Researcher: The target is an AraC effector-binding domain-containing protein from Bowmanella, possibly just one domain of it.

Target sequence: MNIVTQSEILLIGIEVNAPWQALSSQIPDAWQHLYHQLDHLDPSGDPILVEASLSCQQGIYRQLVSCQVTSSIPVPEGLTAIRIPPASYLHHTHEGQVSQIIETFGDMLQWAAEEHIPISDLKLDFGYTQTKDEQSHELLIALQPPPQWQRC

Starting minibinder: MSKAIRRLILRLLRLALTFLDAIEEELDRRAGDDGDATAAELKSSVAALKAKFMAYYLRYVEDDDDDDDDDQ

Structure prediction before any mutation:
């Protein structure tokens, strides 16, 4: 567990708004749709894939399955672009199955509570690959006060 | 574990998560509107517990995927 500072993060992807129980089916579907569009978003062939948990209100999670981009581009129809300003995050490297990431976020939240570190609802998960051969995920939870992300 | 007990546990976890959601929303309100530092710290503990209950729930749903037409 450590604190890191991140510069501006630009994400383009597919927004999913659902109760947490529905995320297990809707998130994989959103990834498959994003994968079909990656050549347009990141022609390098080595995209940085990010799942963002942007907010949770009344049990509805706003998620974004996305590709990180290095500059503002016109937002393709049907996709959502998010800008996250520079901010500080609680960081931890997850080594294990993707299905265990929610438990690792829970451990990070518990550690923050024990250390009296105020954290926000903004969470980022870096490390997805199209071939699902990733070895680890870098998990971030934004500190209070949270960066004011916005749709571009 | 029997299927009946597993389904009971899953229903109880869903109910508990609903209550934890409501508690977390109230703690957010107190931390923001009232500037209550204790509420802000307690919110992190509630969120951690929610994450652990969600992880447990999802593990049991995967083991019981042949009963997905049971609506409540």
């Amino acid at each position: 567990m450590n604190i890191v500072t991140q510069s501006e993060i630009l994400l383009i992807g597919i927004e999913v708004n659902a109760p947490w129980q529905a995320l297990s089916s809707q998130i994989p579907d959103a990834w498959q749709h994003l994968y079909h569009q990656l050549d347009h978003l990141d022609p390098s062939g080595d995209p940085i894939l990010v799942e963002a948990s942007l907010s949770c209100q009344q049990g509805i999670y706003r998620q974004l399955v996305s590709c990180q981009v290095t500059s503002s581009i016109p937002v393709p129809e049907g996709l959502t672009a998010i800008r996250i300003p520079p901010a500080s995050y609680l960081h931890h490297t997850h080594e294990g199955q993707v299905s265990q990431i929610i438990e690792t976020f829970g451990d990070m939240l518990q550690w923050a509570a024990e250390e009296h570190i105020p954290i926000s609802d903004l969470k980022l998960d870096f490390g997805y690959t199209q071939t699902k051969d990733e070895q680890s995920h870098e998990l971030l939870i934004a500190l209070q006060p949270p960066p004011q992300w916005q749709r571009c | 574990m029997s299927k009946a007990i597993r389904r009971l546990i899953l229903r109880l976890l869903r109910l508990a998560l609903t209550f934890l959601d409501a508690i977390e929303e109230e703690l957010d309100r107190r931390a923001g509107d009232d500037g209550d530092a204790t509420a802000a710290e307690l919110k992190s503990s509630v969120a951690a517990l929610k994450a652990k209950f969600m992880a447990y729930y999802l593990r049991y749903v995967e083991d019981d995927d042949d009963d997905d037409d049971d609506d409540q």

Modeller: All structures and binding changes here are computed predictions, with no measurement to confirm them.

Researcher: With M54W and L58Y in the binder's second helix, is binding tightened or loosened?

Modeller: Loosened greatly, by the prediction. M54 packs against target W20, Y61 and I102, and L58 against W20, but the variant has no reliable bound pose. Two bulky rings may overcrowd this hydrophobic patch, though neither can be blamed alone.

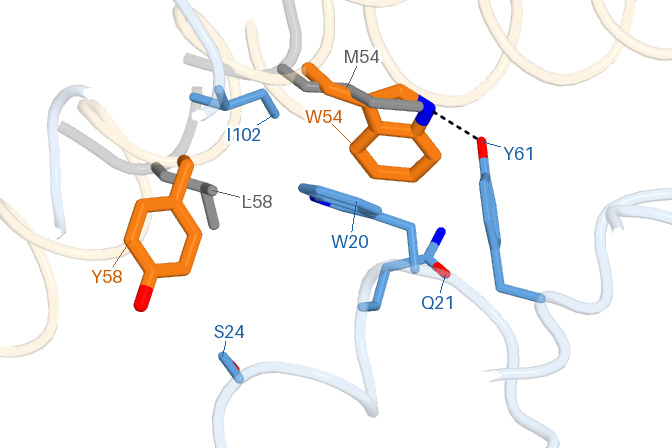
M54W and L58Y near target W20, Y61 and I102, with old side chains gray, new ones orange and target residues blue. In every panel, a dashed line is a polar contact in that particular model; a bond that most other predictions lack is treated as absent in the text.

Researcher: True or false: the S44A variant, also in helix two, binds less tightly than the parent sequence.

Modeller: False; predicted binding is roughly equal. Alanine keeps serine's contact with target A113 and adds I119, so the hydroxyl seems dispensable. The change is not kept.

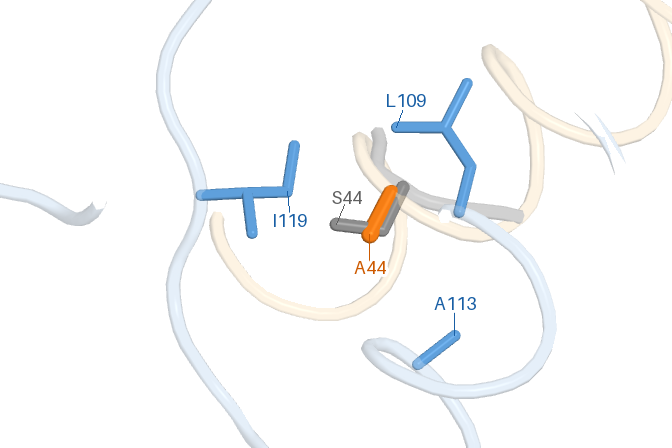
S44A beside target L109, A113 and I119.

Researcher: True or false: next door, K43L changes binding very little.

Modeller: True, as modelled. Lysine's salt bridge with target D121 gives way to a leucine that only grazes target Q144. That bridge appears to contribute little here, and the parent sequence stays.

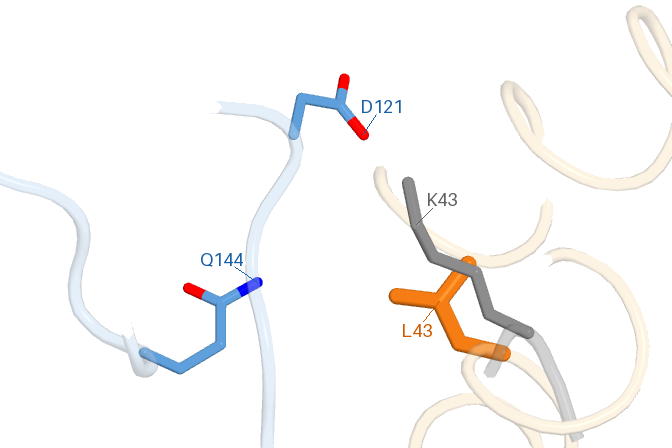
K43L with target D121 and Q144.

Researcher: Do D21S and E25P, in the first helix, tighten or loosen binding?

Modeller: They are predicted to loosen it. D21 brushes target G59, while E25 lies against target Q58 and hydrogen-bonds to its backbone. The variant cannot be placed with confidence. Proline may disrupt the helix, but its effect is not separated from serine's.

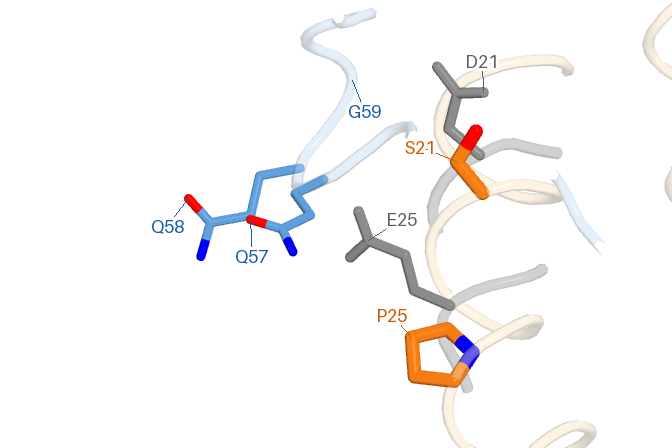
E25P and D21S near target Q57, Q58 and G59.

Researcher: True or false: Y57P, in helix two, binds less tightly than the parent sequence.

Modeller: True, by the prediction. Tyrosine rests against target W20, whereas with proline no dependable pose emerges. Proline removes both an aromatic ring and a backbone hydrogen-bond donor, and either loss could matter.

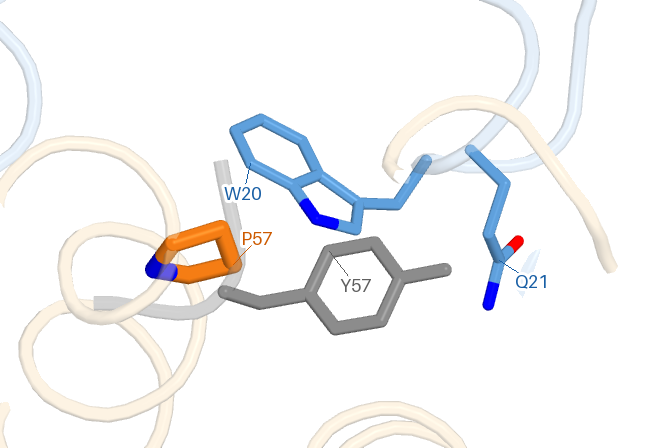
Y57P near target W20 and Q21.

Researcher: True or false: A47W, in the same helix, makes little difference to binding.

Modeller: True, computationally. Alanine touches only target L109; tryptophan also reaches F105, G106 and K123. But binder S44 and A48 trade old contacts for new ones, so the ring may shift the fit without improving it. It is not adopted.

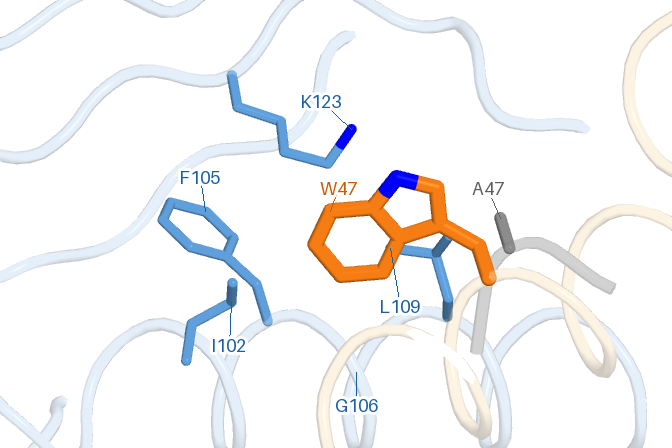
A47W among target F105, G106, L109 and K123.

Researcher: With L17Y and D28P in helix one, is binding tightened or loosened?

Modeller: Sharply loosened, the prediction suggests. L17 leans on target W20, and D28 sits near the like-charged target D121. The variant's placement is uncertain. Crowding at W20, a helix bent by proline, or both could be responsible.

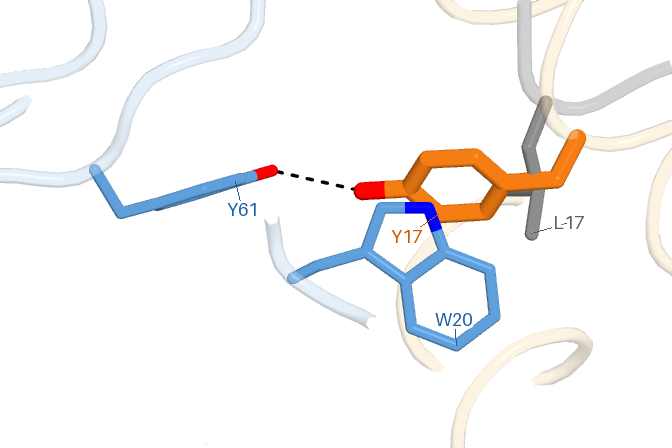
L17Y near target W20 and Y61.

Researcher: True or false: A51Y, in the middle of helix two, weakens binding.

Modeller: False; it is predicted to bind more tightly. Alanine scarcely reaches target I102 and G106, while tyrosine packs against I102, F105, L109 and K123. The ring probably fills a largely hydrophobic space that alanine leaves empty. Binder D21 also gains a hydrogen bond to target Y61. This variant becomes the parent sequence.

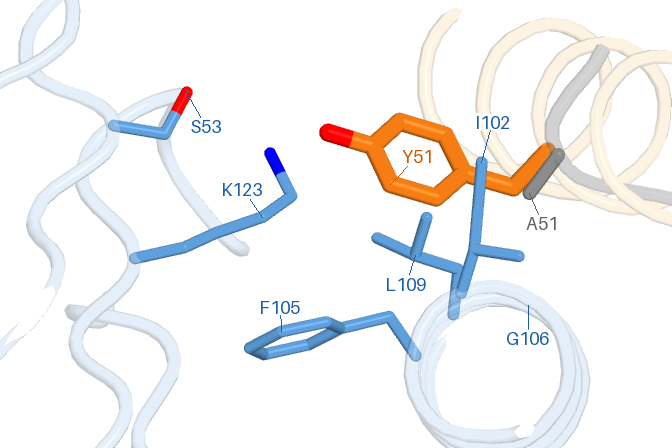
A51Y among target I102, F105, L109 and K123.

Researcher: True or false: L17V with A48G, one change in each helix, alters binding very little.

Modeller: False; predicted binding improves. Valine keeps leucine's contact with target W20. Glycine only skims target L109 and Q110, where alanine packs, and binder Y51 gains target G106. Smaller side chains might let the helices settle closer, but the credit cannot be divided. Both changes carry forward.

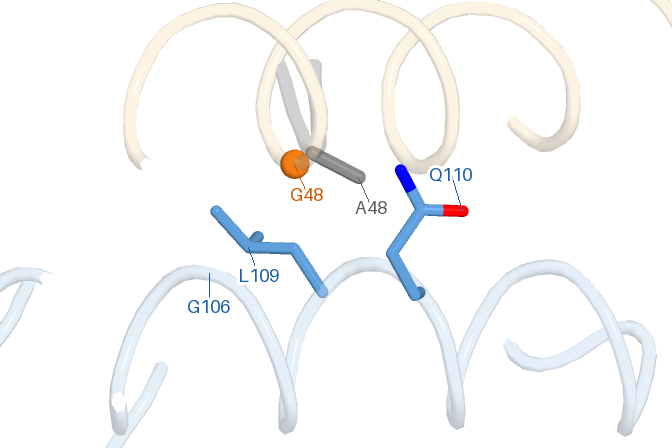
A48G beside target G106, L109 and Q110.

Researcher: Do A31S and Y51E tighten or loosen binding?

Modeller: They loosen it, in the model. Position 31, in helix one, has no consistent target contact either way. Glutamate at 51 retains target I102 and G106 but loses F105, L109 and K123, and binder D21 and M54 lose target Y61. Swapping a ring for a charge in hydrophobic surroundings is the likelier cause, though it is not isolated.

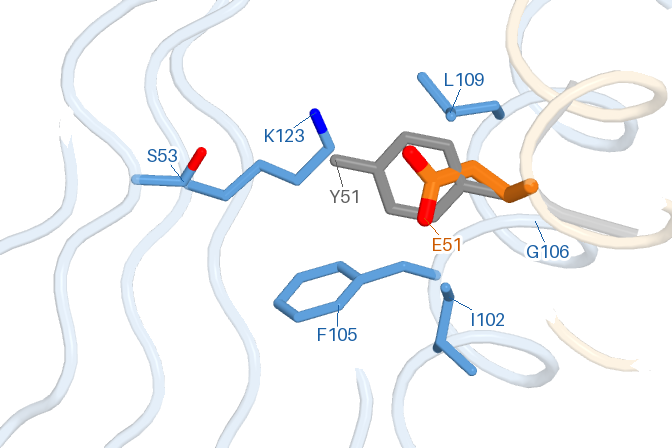
Y51E among target I102, F105, G106, L109 and K123.

Researcher: True or false: the A47S variant binds less tightly than the parent sequence.

Modeller: False; computed binding is about level. Serine sits against target L109 just as alanine does. With tryptophan also neutral earlier, this position looks tolerant. Alanine stays.

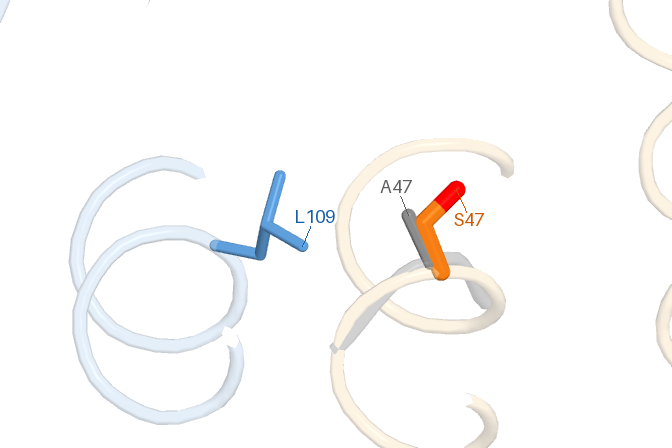
A47S beside target L109.

Researcher: True or false: S44Y with K52H, both in helix two, barely changes binding.

Modeller: True, as predicted. Tyrosine gives up target A113 but keeps I119 and hydrogen-bonds to its backbone. Histidine replaces lysine's salt bridge to target D107 with hydrogen bonds to D107 and the E103 backbone. Gains and losses may cancel, and neither change is kept.

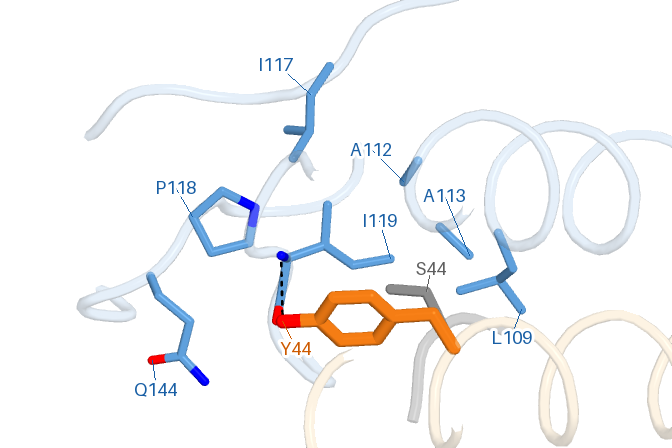
S44Y near target L109, A113 and I119.

Researcher: With L49N, in that same helix, is binding tightened or loosened?

Modeller: Seemingly neither, in the prediction. Leucine hardly meets target Q110, while asparagine hydrogen-bonds to it. Such a bond may be worth little more than the bonds to water it replaces. Leucine remains.

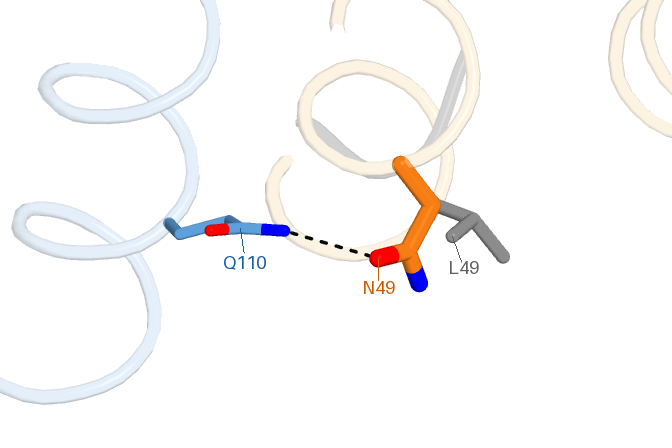
L49N beside target Q110.

Researcher: True or false: K43Y binds less tightly than the parent sequence.

Modeller: False; the two are expected to bind similarly. The salt bridge to target D121 goes, and tyrosine lies against target I119 and S120 instead, perhaps an even exchange. Lysine stays.

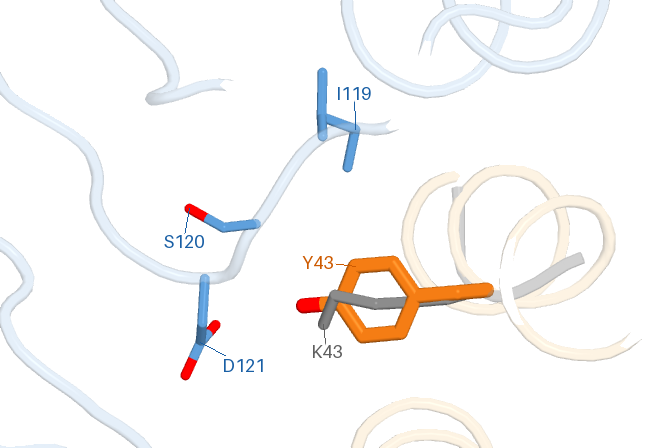
K43Y with target I119, S120 and D121.

Researcher: True or false: A55Y, further along helix two, changes binding very little.

Modeller: False; modelled binding improves. Alanine touches only target E103, whereas tyrosine spreads across S99, Q100, I102 and E103. A broad ring with a polar tip plausibly suits this mixed surface. Binder D21 loses its bond to target Y61 and A47 its contact with target L109, apparently affordable losses. This is the new parent sequence.

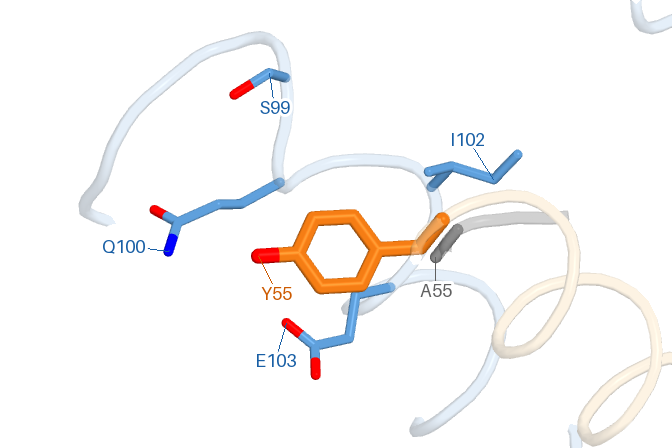
A55Y against target S99, Q100, I102 and E103.

Researcher: Does G48Y tighten or loosen binding?

Modeller: Neither, by the look of the prediction. Tyrosine packs on target G106, L109 and Q110, which glycine only skims, but binder Y51 loses target G106 and S44 loses target I119. Glycine stays, although the site evidently need not be small.

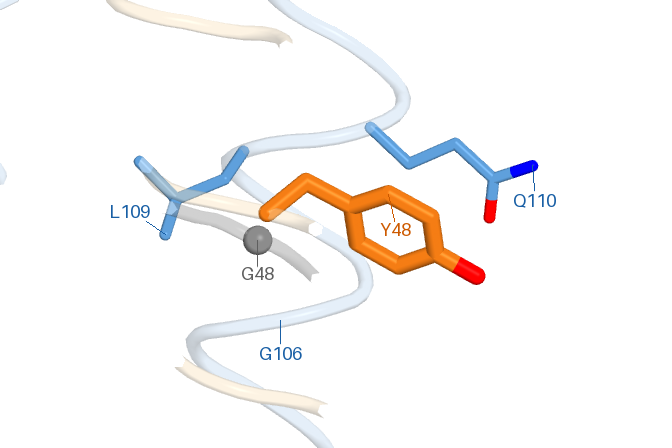
G48Y against target G106, L109 and Q110.

Researcher: True or false: K43Y, now alongside Y55, binds less tightly than the parent sequence.

Modeller: True; this time predicted binding is weaker. Tyrosine again gives up the salt bridge and meets target I119 and S120, now with a hydrogen bond to D121. The contacts do not explain why a previously neutral change costs something here. Lysine is retained.

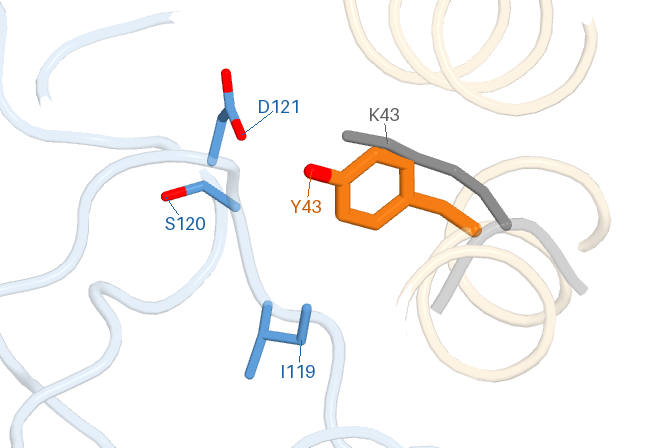
K43Y beside target I119, S120 and D121.

Researcher: Which design comes out best overall?

Modeller: The one carrying L17V, A48G, A51Y and A55Y. It is predicted to bind far better than the start, with a confidently modelled interface.

Final sequence: MSKAIRRLILRLLRLAVTFLDAIEEELDRRAGDDGDATAAELKSSVAGLKYKFMYYYLRYVEDDDDDDDDDQ

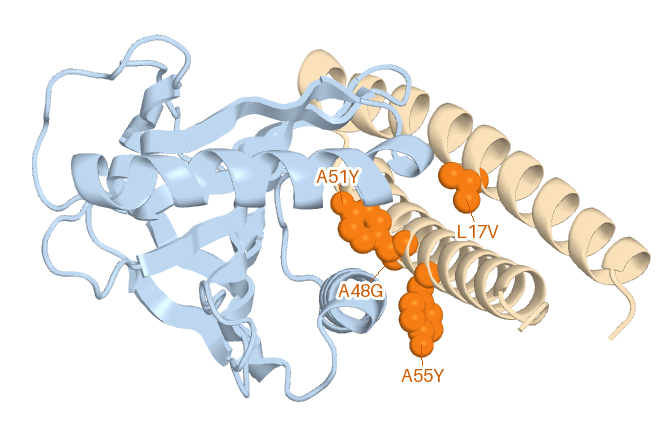
The final complex, with the target pale blue, the binder pale orange and side chains that differ from the start as orange spheres.

Researcher: What does this target want from a binder?

Modeller: The predictions favor tyrosines at binder positions 51 and 55, the first against target I102, F105, G106, L109 and K123, the second across target S99, Q100, I102 and E103. They also favor keeping hydrophobic side chains around target W20: binder V17, M54, Y57 and L58. Valine at 17 and glycine at 48 help as a pair, with their separate roles unknown.

Among polar contacts, binder E41 hydrogen-bonds to target H116 and K50 to target Y61, though neither is varied. Binder K43 and K52 pair with target D121 and D107, and lysine is the safer choice at 43. Extra bulk at 44, 47 or 48, or a hydrogen bond from 49, brings no predicted gain.

The predictions argue against helix prolines, larger rings crowding target W20, and a negative charge at binder position 51, with the caution that all of these except Y57P appear only in paired changes.